Minibinder design against an Opisthorchiidae dynein light chain

A phenylalanine on a loop near the N-terminus marked the binding site on this dynein light chain from Opisthorchiidae. Beside it lay a short strand and a helix rich in acidic residues.

Target sequence: MCAFVDIKATDFDTDWQEELAELIYEAACRSVSSRRTPAYLERQLRLRFGSGWTAMVSDDPLNLDWKSKRNFLYAVVGTRAFLVCRTGSRND

Starting minibinder, 65 residues: NLPVPASLRGTPEERRETMVRKLQRNTLRAYLALRAGEGDPEVIRRFMERKARGLAEKGAEPPVP

Folding the sequences together gives this model.
């Protein structure tokens, strides 16, 4: 089972990092298919923190372009890469 | 007026104390995994470094196992 969320890059502060890592860990540990994991994670983010979240999951970390994102957290759990972003926060 | 995750409650000091406890607990969990040889030691060390930076931001020290 996946033991640790390895945060590779983020512009969120520590409080957000810990909250987001908890959700990523839960998504990774529920054994939800890689195809459905982004939708699951986006729903959990919306329910807990509000609108504006996008989640991407890939078995190939090179497929996730975190360098072009703001308000993001990029992490790896086992062999799966996760990228979460909040795009709606800037429109307020 | 810094963004705060909606799931947190309490005064700023109460939230700091809660986060310190989470960081310390996760540091201890990682240390125990490293001692047990469970998981990738490089990943675990990076995880612990991140928790140590967070604890420093909060003015707290890592736990001693």
């Amino acid at each position: 089972m996946c033991a640790f969320v390895d945060i590779k890059a983020t512009d969120f502060d520590t409080d957000w990092q810990e909250e987001l890592a908890e959700l990523i860990y839960e998504a990774a540990c529920r054994s939800v298919s890689s195809r459905r994991t982004p939708a699951y994670l986006e729903r959990q983010l919306r329910l807990r923190f509000g609108s504006g979240w996008t989640a991407m999951v890939s078995d190939d970390p090179l497929n996730l372009d975190w360098k072009s994102k703001r308000n993001f957290l990029y992490a790896v759990v086992g062999t799966r890469a996760f990228l979460v972003c909040r795009t709606g926060s800037r429109n307020d | 007026n810094l963004p705060v995750p909606a799931s947190l409650r309490g005064t700023p000091e109460e939230r700091r104390e809660t986060m310190v406890r989470k960081l310390q607990r996760n540091t201890l969990r990682a240390y125990l995994a490293l001692r047990a040889g469970e998981g990738d030691p490089e990943v675990i060390r990076r995880f612990m470094e991140r928790k140590a930076r967070g604890l420093a931001e909060k003015g707290a020290e890592p736990p001693v196992p």

The binder met the target with two helices and a leading loop. Each step made one mutation in the parent sequence, meaning the best design up to that point. All structures and outcomes here reflect a computed view of the interface, and none was measured in a lab.

The first step was A30G, in the binder's first helix, and in silico its affinity declined far below that of the parent sequence. Ala30 had rested against the target's Phe4, whereas the variant could not be placed with confidence. Glycine removed the methyl group that met the ring and may also have loosened the helix.

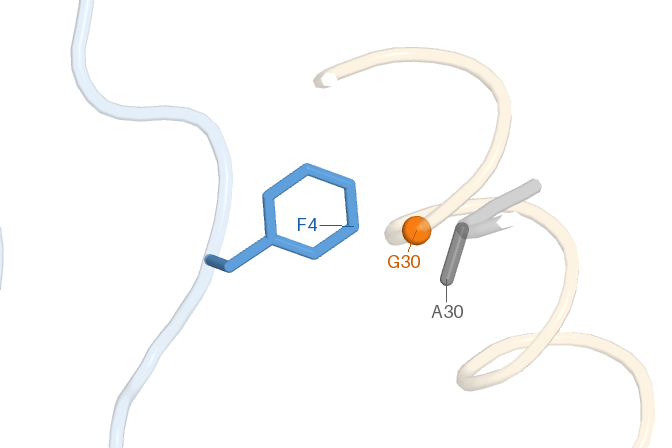
A30G overlaid on the parent pose beside target Phe4, with the old side chain in gray, the new in orange and the target in blue. The close-ups each come from a single predicted structure, whose polar contacts are dashed; the text counts only contacts that most of the models share.

For V43F, in the second helix, predicted binding was much lower. Val43 had sat against the target's Asp6, and with phenylalanine no reliable arrangement emerged. The ring was probably too bulky for the space beside the strand.

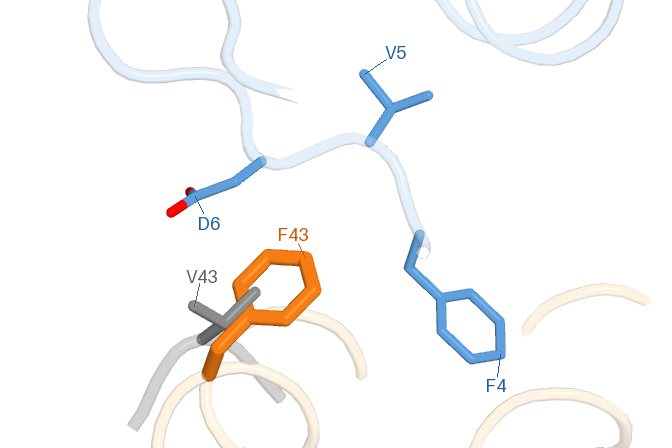
V43F with target Phe4, Val5 and Asp6.

N26P, in the first helix, greatly reduced modelled engagement of the target. Asn26 had only grazed the target's Glu18, yet the binder's whole placement became uncertain. Proline lacks the backbone NH that a helix needs, so damage to the fold seemed likelier than the loss of a useful contact.

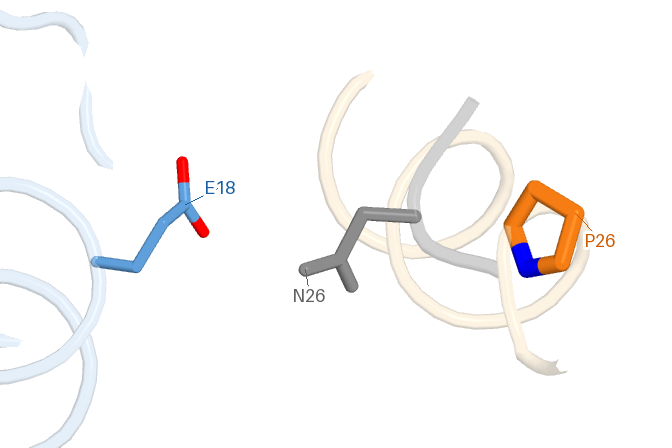
N26P overlaid on the parent pose, with target Glu18.

With L8H, in the leading loop, predicted affinity stayed level. Leu8 had hardly reached the target's Glu19, while histidine lay against it and formed a hydrogen bond. That bond may only have repaid the cost of displacing water, and leucine was retained.

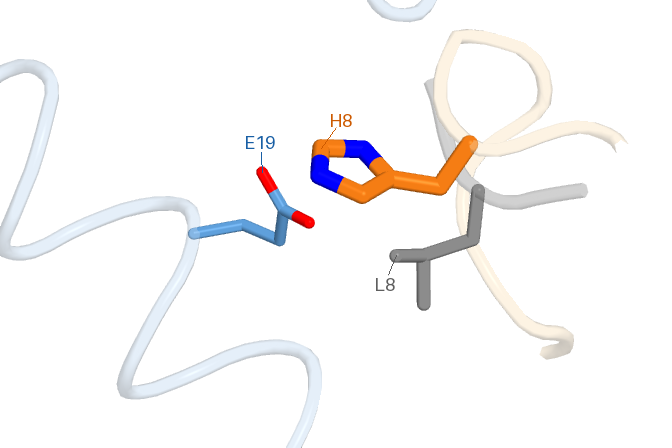
L8H with target Glu19.

The R46L variant's computed affinity declined steeply. From the second helix, Arg46 had formed a salt bridge with the target's Asp6, despite the nearby positive charge of target Lys8. Leucine held no consistent contact, and the binder shifted, bringing its Leu2 against target Arg86 and its Leu8 against target Trp16. The salt bridge was apparently worth more than these gains and any relief from repulsion.

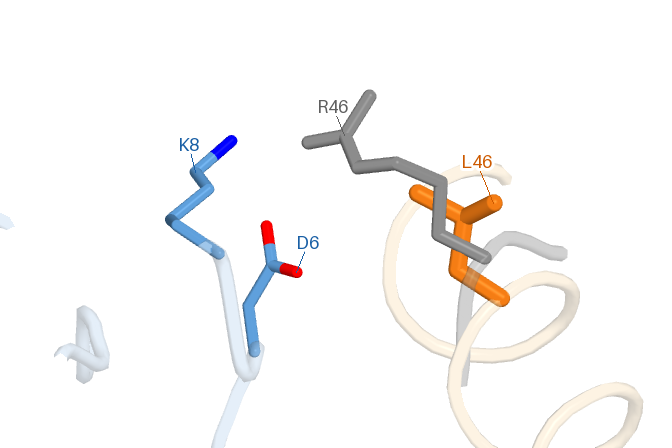
R46L with target Asp6 and Lys8.

For L8W, predicted binding was steady. Tryptophan spread across the target's Asp15, Trp16 and Glu19, but the binder's Pro5 lost its contact with Glu19. The loop seemed to have traded one kind of packing for another, and the mutation was not kept.

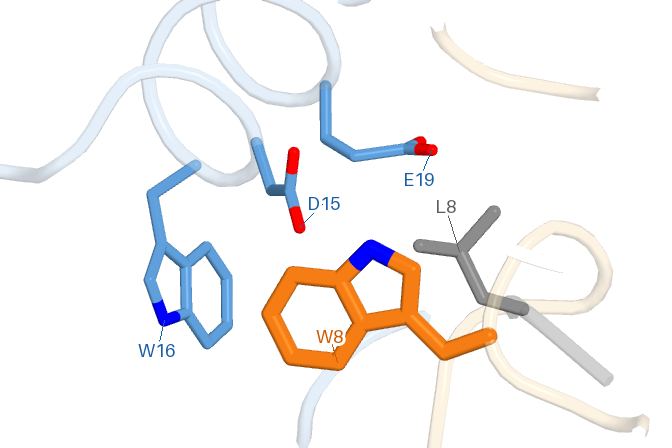
L8W with target Asp15, Trp16 and Glu19.

R50W, in the second helix, sharply reduced modelled engagement. Arg50 had lain along the target's Ile7, hydrogen bonding to its backbone and to target Gln17. The variant had no dependable binding mode, plausibly because a rigid indole could not reproduce the reach and hydrogen bond donors of arginine.

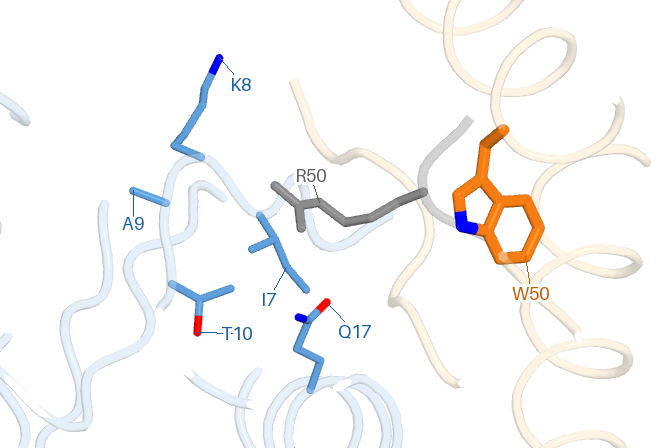
R50W overlaid on the parent pose, with target Ile7, Lys8, Ala9, Thr10 and Gln17.

With G54E, a turn further along that helix, expected affinity fell a long way. Gly54 had just brushed the target's Thr14, and with glutamate the binder found no convincing position. The longer side chain may have been crowded there, or repelled by nearby target acids such as Glu18.

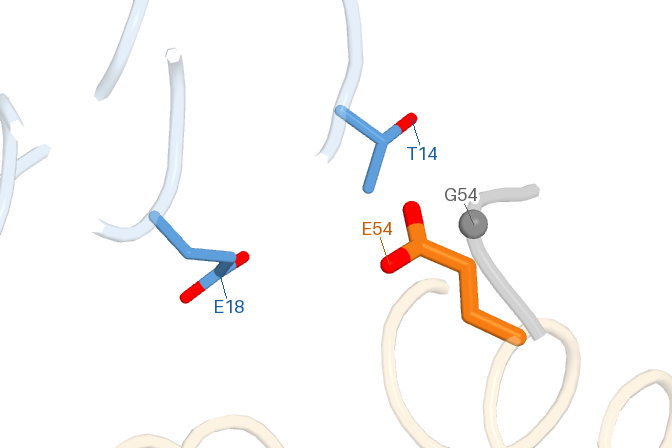
G54E with target Thr14 and Glu18.

In silico, the K51Y variant's affinity dropped far below that of the parent sequence. Lys51, also in the second helix, had both leaned on the target's Glu18 and formed a salt bridge with it. Tyrosine left the complex poorly defined, and the lost charge, the added bulk or both could have been responsible.

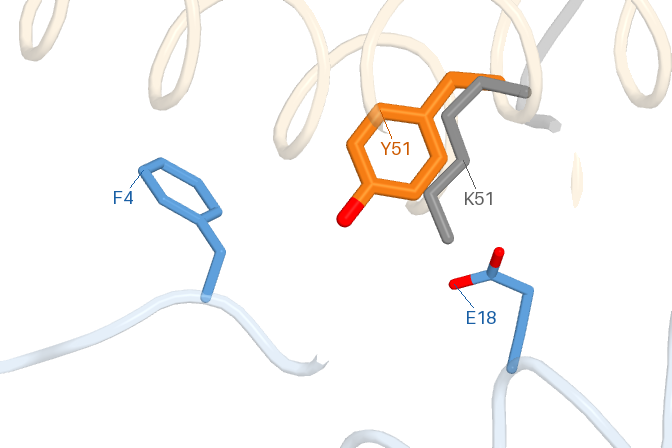
K51Y with target Phe4 and Glu18.

For K58G, toward the end of the second helix, predicted binding was much lower. Lys58 had paired with the target's Asp15 in a salt bridge, and the variant's placement was unreliable. Glycine both removes the charge and makes a helix more flexible, and this step could not separate the two effects.

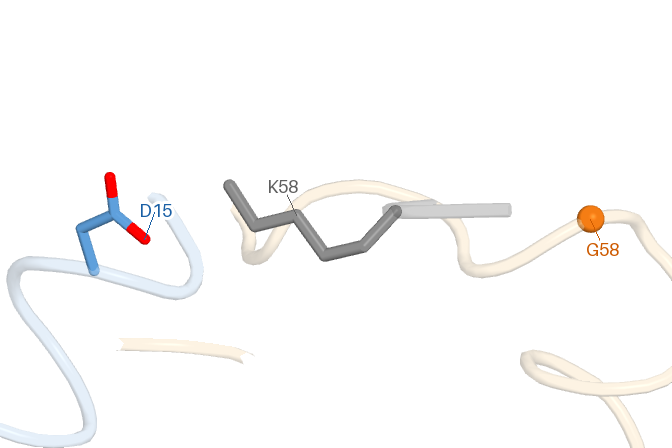
K58G overlaid on the parent pose, with target Asp15.

A30L greatly reduced modelled engagement. Where Ala30 had fitted against the target's Phe4, leucine gave no trustworthy complex. Taken with the glycine result, this suggested a gap that a methyl group filled well and a larger side chain overfilled.

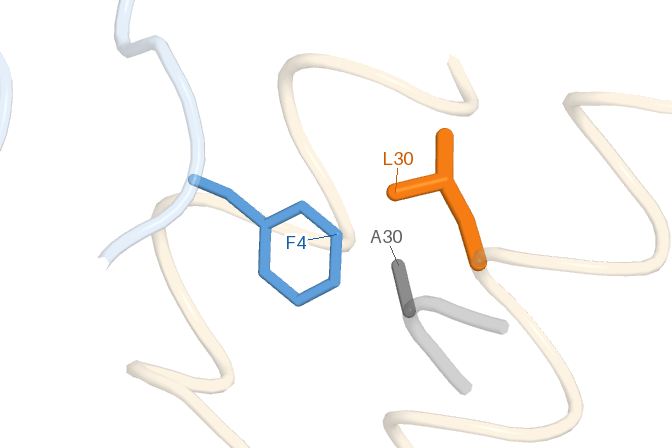
A30L with target Phe4.

With F47Y, in the second helix, predicted affinity rose, and the variant became the parent sequence. Tyrosine lay against the target's Phe4 just as phenylalanine had, and the only added contact was elsewhere, between the binder's Leu2 and target Arg86. The new hydroxyl showed no hydrogen bond to the target, so the local contacts did not explain the gain.

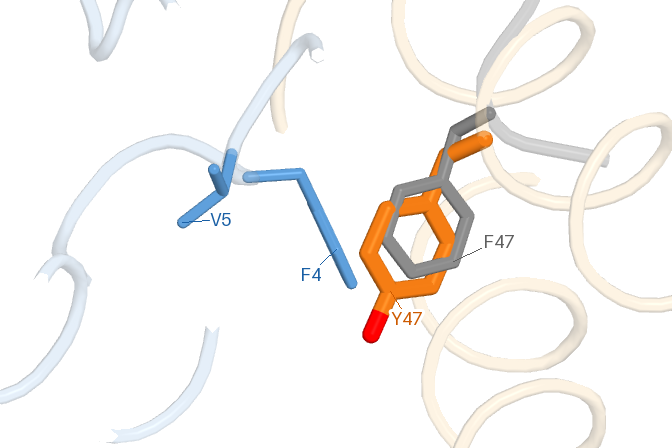
F47Y with target Phe4 and Val5.

The Y47H variant's computed affinity declined relative to the new parent sequence. Histidine still met the target's Phe4 and added a hydrogen bond to the backbone of target Val5, while the binder's Leu2 reached target Asn71. A larger, less polar six-membered ring seemed to matter more here than the extra bond, and Tyr47 stayed.

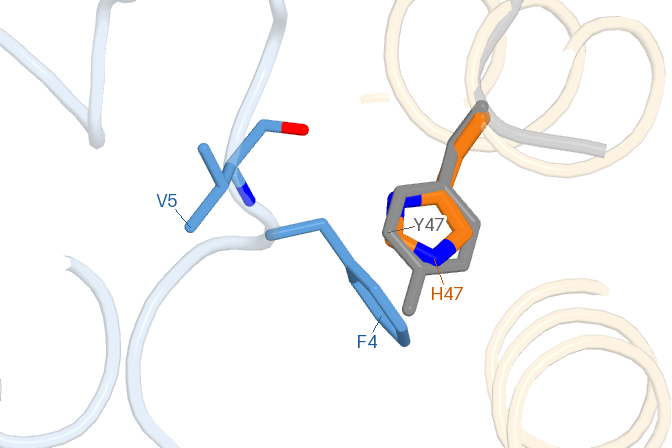
Y47H with target Phe4 and Val5.

For G54A, predicted binding was steady. Alanine, like glycine, only skimmed the target's Thr14, although the binder's Arg29 picked up a contact with target Phe4. The position apparently had room for a neutral methyl group, which pointed to length or charge as the trouble with glutamate. Glycine was retained.

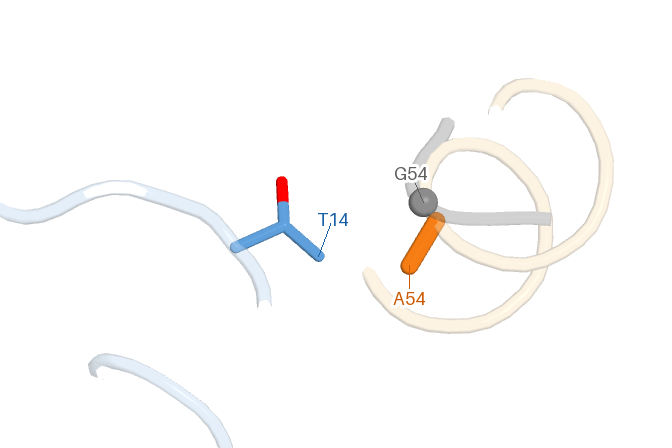
G54A with target Thr14.

S7V, in the leading loop, left modelled engagement comparable to that of the parent sequence. Ser7 had hydrogen bonded to the target's Glu19, whereas valine simply rested on it, and the binder's Leu2 parted from target Arg86. The hydrogen bond appeared replaceable by packing, but with nothing gained the mutation was dropped.

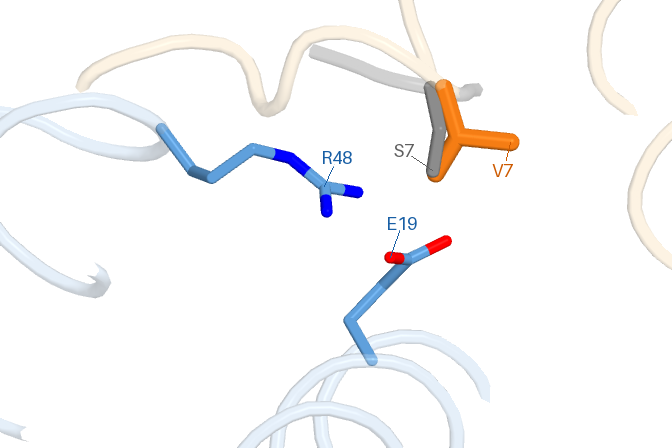
S7V with target Glu19 and Arg48.

With L23Y, in the first helix, expected affinity rose, and the mutation was kept. Leu23 had lain against the target's Glu18. Tyrosine preserved that contact and added hydrogen bonds to the backbone of target Thr14 and Asp15 and to the Asp15 side chain. Elsewhere the binder's Glu57 settled against Thr14, while its Leu2 and Leu8 lost contact with target Arg86 and Asp15, respectively. The gain plausibly came from a ring that maintained the packing while carrying a hydroxyl to polar groups at the start of the target's helix.

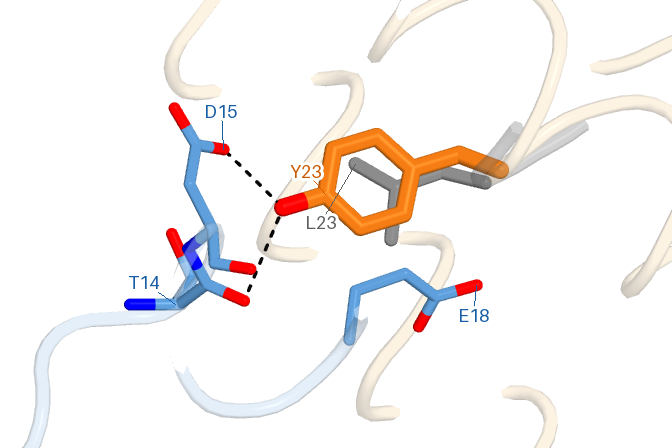
L23Y with target Thr14, Asp15 and Glu18.

The best design overall combined F47Y and L23Y. It was predicted to bind far better than the starting minibinder, and its interface was modelled with confidence.

Final sequence: NLPVPASLRGTPEERRETMVRKYQRNTLRAYLALRAGEGDPEVIRRYMERKARGLAEKGAEPPVP

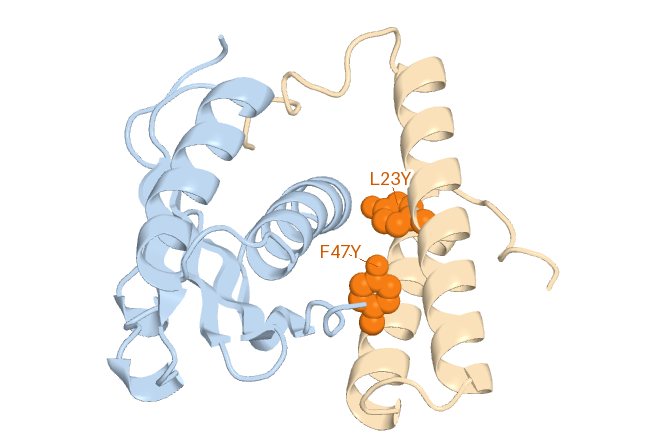
The whole final complex, with the target in pale blue, the binder in pale orange and the binder's Tyr23 and Tyr47 side chains as orange spheres.

Around the target's Phe4, the predictions favored a close-fitting nonpolar cradle, formed by the binder's Ala30, Ala33, Ile44 and Tyr47. Alanine suited position 30 far better than glycine or leucine, and at position 47 tyrosine outdid both phenylalanine and histidine. Along the target's strand they favored a compact Val43, an Arg46 paired with target Asp6, and an Arg50 bonded to the backbone of target Ile7 and to nearby Gln17.

Against the target's acidic helix, the predictions favored positive charges and hydrogen bonding groups: binder Lys51 for target Glu18, Lys58 for Asp15, and Tyr23 for Thr14 and Asp15. The binder's Lys22 also bridged target Glu19 and Glu22, though it was never varied. Binder position 54 did best small and neutral, while loop positions 7 and 8 accepted the substitutions tried without benefit. The changes to avoid were replacing the tested arginines and lysines with uncharged residues, adding a large side chain at 30, 43 or 54, and introducing proline or glycine into the binding helices.